# A nanobody against an Acetobacteraceae nucleoside phosphorylase domain-containing protein

Target sequence: MTGHLGLSGLGVVVGLKAEAKLARRLFPAALVGISGATRAGADRAVSGLVAQGATRLLSFGLAAGLDPALHPGDLLVPDAILVDGRHLATDPSLRSLLGPGATGPLLHSDVLVASSAAKADLLARTGCRSLDMESGPVALAAEAAGLPFAVLRAVCDPAERTLPPAACIALQPDGTLQIVNLSRSILRQPSQIAALLALGRDASRAKTALLKSRTGSLDY

Starting nanobody, numbered sequentially along its chain: QVQLVESGGGLVQAGDSLRLSCAASGLTSFIVQMGWFRQAPGREREFVASIITSDGDTYGTDSVKGRFAISRDNAKNTMYLQMNSLKPEDTAVYYCAANLFFTVFDDYVYWGQGTQVTVSS

Computed backbone of the complex, before any changes:
């Protein structure tokens, strides 16, 4: 295994098991912790990573865009996280090692923000260009541990999208796919299928952009 | 439900080409991402290449870049892996994989049974 000397001691926090597999492909030398997208889970994941010798922390995964200039597949390397009314700065040295990506603050939300109108309102109120449900607690835990912290994410849900009801069901943090409830929602309102396909394709775009970001190659 | 069936494997010599096919059936209009994986004896299954169904955007791992090309025929619901300049280290069982829009936030969920590719020196 080829070591990435500039990313020595990296602990990567992800919300889900699938994100951990992706993180291990991109950061093969890093330690990986899974938060389950909860505040208590983030505390446990960071504590575990610190106990294993992590000296720098990364929140990794997907995000929503609040800024209409952000498109699916755009990489995000925020300069700050807004959580609990506080702006927590990310580490500039760690950001520079992550490569190019959109800067500007990322908003932590404890709840799913589904409507384009709510996203526009959050942009106007907070100035945050992007949003996720996971980086805030990791940033707080990193601050408490006195460790450098950064975020690498890709946009999967652009600012102009209003999530259909089935996406809100599928995106609930419960650890299992709710196929029955998802199927019922689609049968009740089949018009949402096009939006669900577009969201799924945008999620695939975002995951591909993350994979491309660490190989140094974007051409095919 | 989606079923994936690979074909096109076989025994070839180093430097030869092969084209693998993966035919998808079932809820194929819901497929948002497809990929190829391979597993050599005694090794873990590794990612080879992927394609996004809507715009054909592709990604391939460094070890096959420039030699393998992934493509998809949406009308036939078939994905292809064109493998050129084959090397003995490409010997593996090749698997087709897919996600639907509601499984895309997980790892690949739907898998074929695999097709053997053997490259003799």
């Amino acid at each position: 295994m080829t070591g990435h000397l500039g990313l020595s001691g990296l602990g990567v926090v992800v919300g889900l098991k699938a994100e951990a597999k992706l993180a291990r492909r991109l950061f093969p030398a890093a330690l990986v912790g899974i938060s389950g997208a909860t505040r208590a889970g983030a505390d446990r994941a960071v504590s575990g990573l610190v106990a294993q010798g992590a000296t720098r922390l990364l929140s990794f995964g997907l995000a929503a865009g609040l800024d209409p200039a952000l498109h699916p597949g755009d990489l995000l390397v925020p300069d700050a996280i807004l959580v609990d009314g506080r702006h927590l700065a990310t580490d500039p040295s760690l950001r520079s090692l992550l490569g190019p990506g959109a800067t500007g603050p990322l908003l932590h939300s404890d709840v799913l923000v589904a409507s384009s109108a709510a996203k526009a309102d959050l942009l106007a109120r907070t100035g945050c260009r992007s949003l996720d449900m996971e980086s805030g607690p990791v940033a707080l835990a990193a601050e408490a541990a006195g460790l450098p912290f950064a975020v690498l994410r890709a946009v999967c849900d652009p600012a102009e999208r209003t999530l259909p009801p089935a996406a809100c069901i599928a995106l609930q943090p419960d650890g299992t796919l709710q196929i029955v409830n998802l199927s019922r929602s689609i049968l009740r309102q089949p018009s949402q299928i096009a939006a669900l396909l577009a969201l799924g394709r945008d999620a695939s775009r975002a995951k591909t952009a993350l994979l491309k970001s660490r190989t140094g190659s974007l051409d095919y | 439900q989606v079923q994936l069936v690979e074909s096109g494997g076989g025994l070839v010599q180093a430097g030869d080409s092969l084209r693998l096919s993966c035919a998808a059936s079932g809820l194929t209009s819901f497929i948002v991402q497809m990929g190829w994986f391979r597993q050599a004896p005694g090794r873990e299954r590794e990612f080879v290449a992927s394609i996004i169904t809507s715009d054909g955007d592709t990604y391939g791992t460094d070890s096959v870049k420039g030699r393998f090309a992934i493509s998809r025929d949406n009308a036939k619901n078939t994905m292809y892996l064109q493998m050129n300049s084959l090397k003995p280290e490409d010997t593996a069982v090749y698997y087709c994989a897919a996600n639907l829009f509601f499984t895309v936030f997980d790892d690949y969920v739907y898998w074929g049974q695999g097709t053997q590719v053997t490259v003799s020196s």

All structures and changes in binding described here are computed predictions, unconfirmed by measurement.

## S to T at position 54

The binder's S54, in CDR2, rests against target R201 and hydrogen-bonds to target R205. Swapping it for threonine is predicted to impair binding. T54 bonds to R201 instead, so its added methyl group may turn the hydroxyl away from R205. The starting sequence remains the working design.

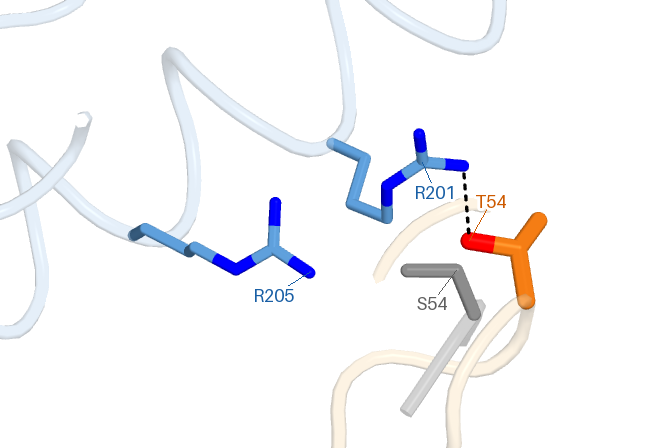
S to T at position 54 beside R201 and R205, with the old side chain gray, the new one orange and target residues blue. The close-ups each come from a single predicted structure, whose polar contacts are dashed; the description keeps to bonds found in a majority of the models.

## I to S at position 52, V to Q at position 104

I52 in CDR2 lies against target S204 and R205. V104 in CDR3 touches target G200, A203 and S204, and its backbone bonds to K207. With both swapped, the predicted effect is strongly negative. No reliable binding pose emerges. Each swap puts a polar group where hydrocarbon meets a target helix, so either could be responsible. Neither is kept.

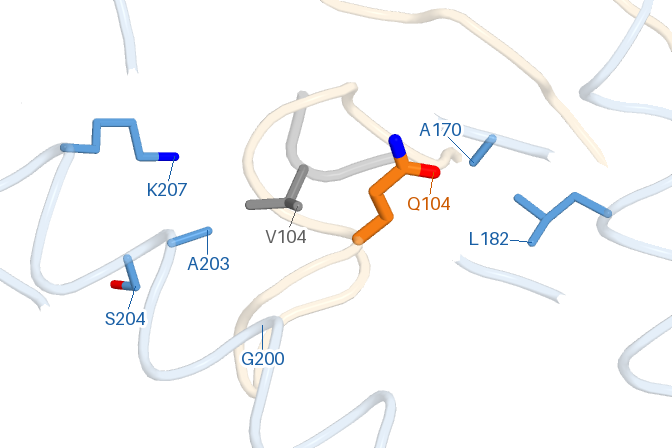
V to Q at position 104, with target G200, A203, S204 and K207.

## Q to E at position 33, S to T at position 50

Q33 in CDR1 touches and hydrogen-bonds to target S204, while S50 in CDR2 has no lasting target contact. This variant is predicted to bind more tightly and becomes the working design. E33 keeps the hydrogen bond and adds a salt bridge to target K207, while T50 stays out of contact. Binder I52 gains target T208, and binder F105 trades L171 for K207. The new charge pair is the likeliest explanation, though the swaps are not tested separately.

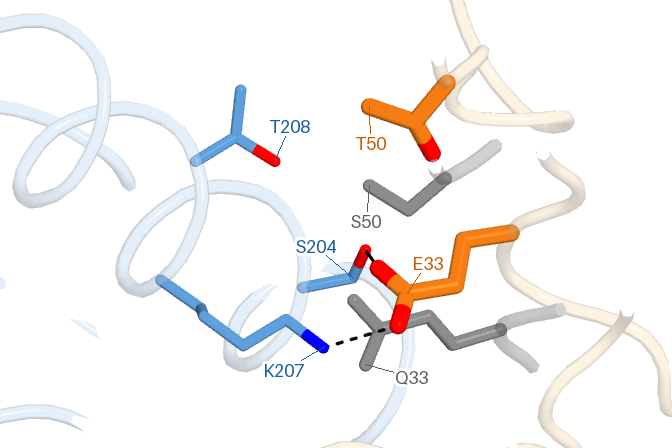
Q to E at position 33 and S to T at position 50, near target S204, K207 and T208.

## E to D at position 33, Y to R at position 59

E33 links target S204 and K207, and Y59 in CDR2 covers target L211, K212 and T215. The variant is inferior by the score and is dropped. D33 retains both polar links, but R59 touches only T208. Binder D107 gains a salt bridge to target R25, while D57 loses its bridge to K212 and F30 and I52 lose some packing. Replacing an aromatic ring with a positive charge near K212 may be the cost, although the shorter acid could contribute.

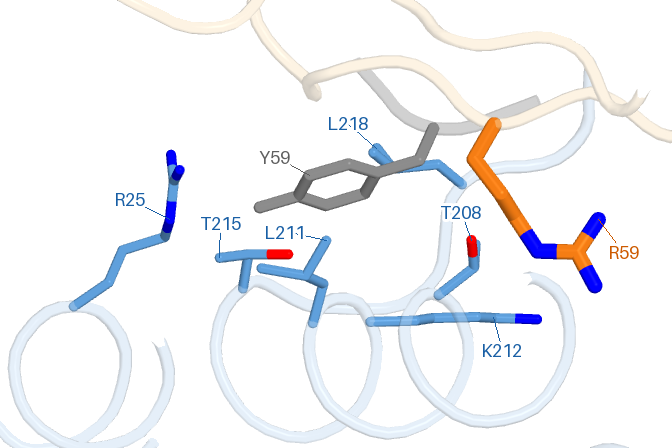
Y to R at position 59, with target T208, L211, K212 and T215.

## V to K at position 32, F to I at position 101

V32 in CDR1 sits against target R201 and S204, and F101 in CDR3 against target L196 and L197. The pair of swaps is expected to hurt badly and is discarded. The complex cannot be placed with confidence. Lysine may be too long and too positive beside R201, and isoleucine may cover the leucines less well than a ring.

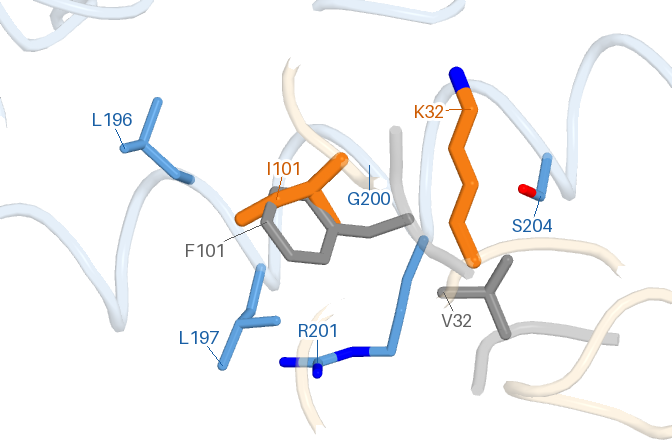
V to K at position 32 and F to I at position 101, with target L196, L197, R201 and S204.

## V to N at position 32, N to Y at position 99

Here V32 is swapped away from its contacts with target R201 and S204 alongside N99, a CDR3 residue that only grazes target K207. Binding is predicted to be much weaker, so the working design stands. The pose is uncertain. Asparagine may suit the valine's packing site poorly, or tyrosine may crowd the space near K207.

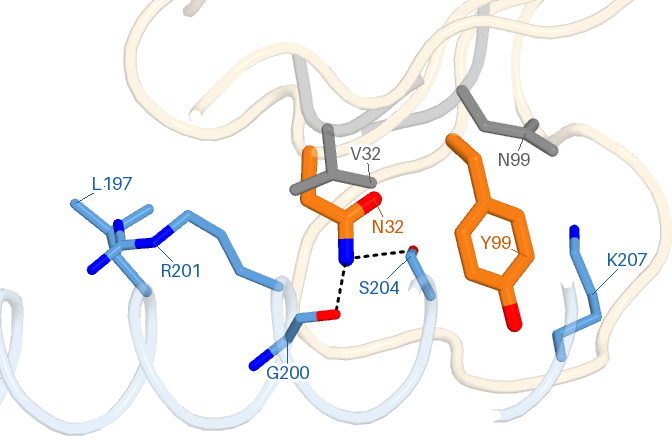
V to N at position 32 and N to Y at position 99, near target R201, S204 and K207.

## Y to F at position 59, F to Y at position 101

One swap removes a hydroxyl from the ring on target L211, K212 and T215. The other adds one to the ring on target L196 and L197. Together they are predicted to impair binding severely and are set aside. No dependable pose results. Burying a hydroxyl against leucines could be costly, but a role for the Y59 hydroxyl cannot be excluded.

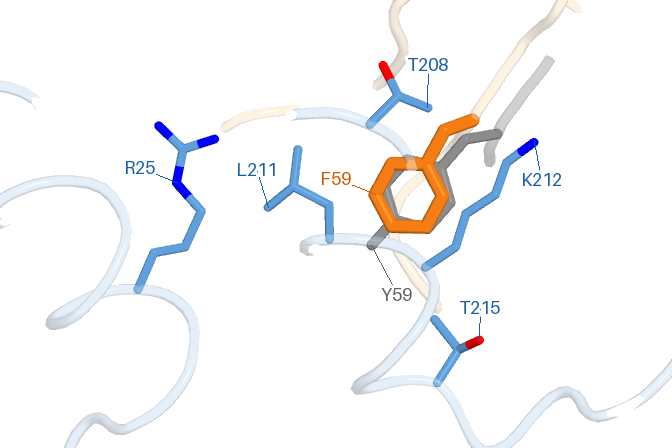
Y to F at position 59, with target L211, K212 and T215.

## F to Y at position 102, F to W at position 105

Both positions lie in CDR3. In the working design, F102 makes no stable target contact, while F105 touches target L22, L62, A203 and K207. The swaps are expected to help, and both are carried forward. Y102 likewise lacks a steady partner. W105 keeps L62 and A203, gives up L22 and K207, and reaches C156, L171 and L199. Binder E33 also gains packing against target S204. The larger ring probably fills this mostly nonpolar pocket better, though its effect is not isolated.

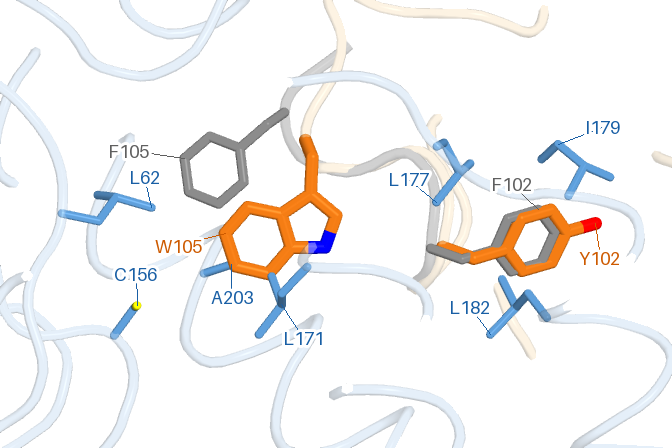
F to W at position 105 and F to Y at position 102, with the old binder laid onto the new pose near target L62, C156, L171 and A203.

## V to L at position 32

In the updated working design, the binder's V32 nestles against target G200 and R201. The predicted effect of leucine alone is strongly negative, and valine stays. No credible pose is found. Since leucine is also nonpolar, shape is the likely problem. Glycine lets a compact side chain approach the helix closely, and lysine, asparagine and leucine all extend farther than valine.

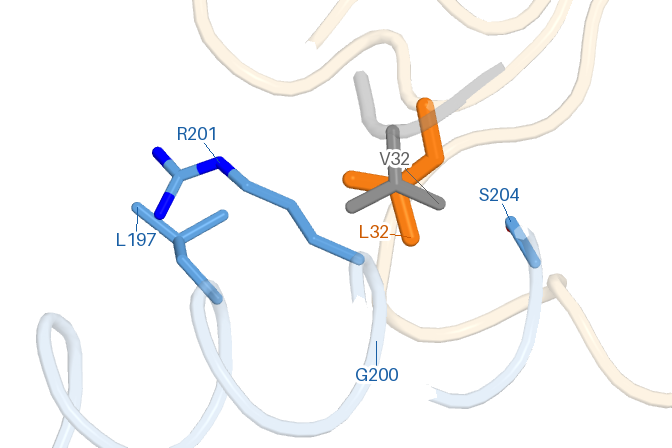
V to L at position 32, with target L197, G200, R201 and S204.

## Y to F at position 102, V to I at position 104

Y102 has no persistent target contact, whereas V104 meets target G200, A203 and S204 and bonds through its backbone to K207. This variant is far inferior by the score and is not adopted. F102 merely brushes target L177 and L182. I104 loses G200 but keeps the rest. Like glutamine earlier, isoleucine may be too long here, yet the position 102 swap could also matter, and such small contact changes hardly explain so large a drop.

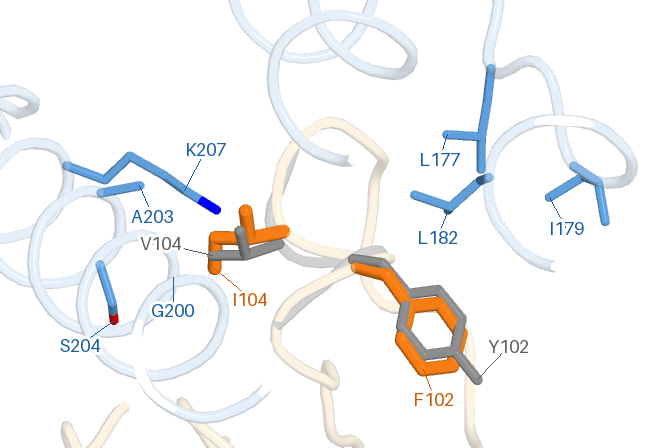
V to I at position 104 and Y to F at position 102, with target L177, L182, G200, A203, S204 and K207.

## S to K at position 29, D to E at position 57

S29 in CDR1 skims target L197 and R201, and D57 in CDR2 forms a salt bridge with target K212. The variant is predicted to bind more weakly, leaving the working design unchanged. E57 preserves the bridge, and K29 grazes only L197. Binder W105 gains target K207, while D107 loses its packing on K21. Repulsion between K29 and R201 is possible, but the contacts give no clear cause.

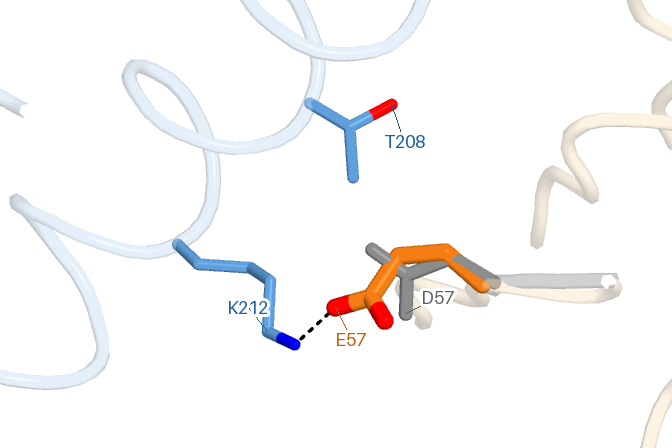
D to E at position 57, beside target T208 and K212.

## D to E at position 106

D106 in CDR3 makes only glancing contact with target A18 and K207. Lengthening it is predicted to improve binding, and E106 joins the working design. It lightly touches the same residues plus target L177, and binder framework residue F47 now meets target L211. A small shift in how the binder sits may be responsible, since the glutamate's own contacts explain little.

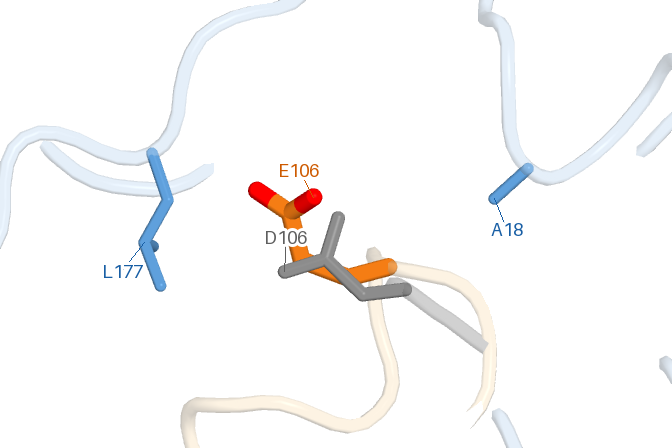
D to E at position 106, with target A18 and L177.

## E to T at position 33

E33 packs against and hydrogen-bonds to target S204 while pairing with K207. Threonine is expected to hurt greatly and is rejected. The variant has no well-defined pose. Neutral glutamine supported a pose earlier, so lost charge is probably only part of the reason. Short, branched threonine may also fit or reach S204 poorly.

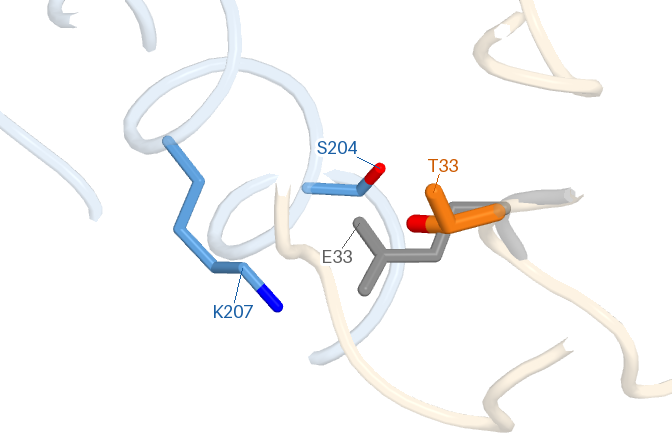
E to T at position 33, with the variant laid onto the earlier design's pose beside target S204 and K207.

## D to W at position 57, Y to W at position 59

D57 pairs with target K212, and Y59 lies on target L211 and K212. With two tryptophans, the predicted effect is strongly negative, and neither is retained. W57 touches R205 and T208, and W59 touches T208 and K212, so the salt bridge and the ring's L211 contact disappear. Binder S54 switches its hydrogen bond from target R205 to R201, and F30 and F37 lose their packing. New contacts from I52 and E106 apparently do not compensate. The bulky rings probably displace the binder.

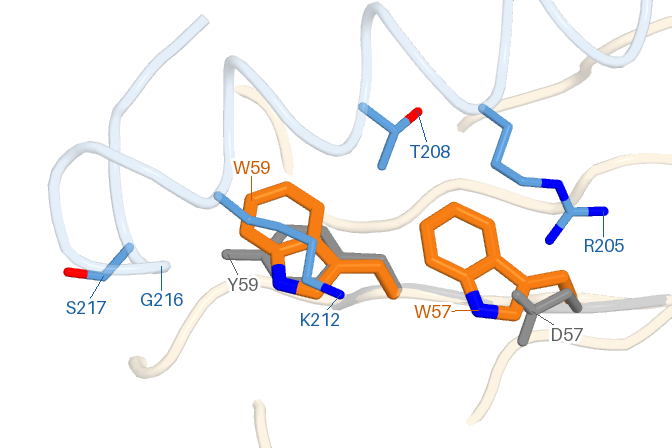
D to W at position 57 and Y to W at position 59, with the old binder laid onto the new pose near target R205, T208 and K212.

## What the target asks of a binder

The best design carries E33, T50, Y102, W105 and E106. It is predicted to bind much more tightly than the starting nanobody, with a confidently modelled interface.

Final sequence: QVQLVESGGGLVQAGDSLRLSCAASGLTSFIVEMGWFRQAPGREREFVATIITSDGDTYGTDSVKGRFAISRDNAKNTMYLQMNSLKPEDTAVYYCAANLFYTVWEDYVYWGQGTQVTVSS

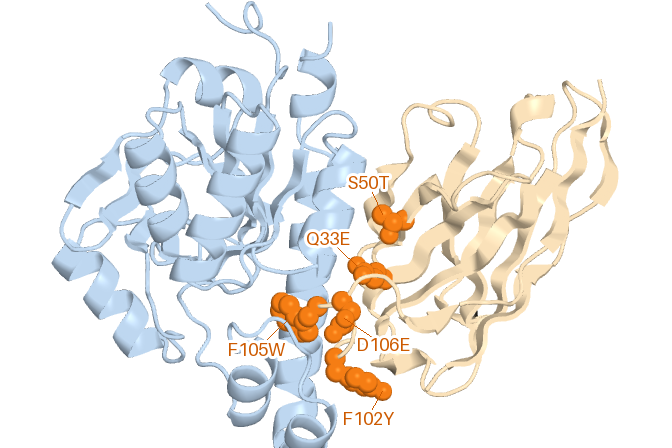
The final complex, with the target pale blue, the binder pale orange and side chains that differ from the start as orange spheres.

The predictions favor a binder that fits closely along the target helix bearing G200, S204 and K207. Compact valines suit binder positions 32 and 104, with I52 alongside. Aromatic rings suit the surrounding nonpolar surfaces: F30 on target I193, F101 on L196 and L197, Y59 on L211 and K212, and W105 among L62, L171, L199 and A203.

The target's basic residues favor acidic partners. Binder E33 pairs with K207, D55 with R205, D57 with K212 and D107 with R25. Serine is preferred to threonine at position 54, where it bonds to R205, and glutamate to aspartate at position 106.

The clearest things to avoid are leucine at position 32 and threonine at position 33. Paired swaps also caution against enlarging V104, replacing Y59 or F101, and adding positive charge or bulk near K212, though their individual effects remain unresolved.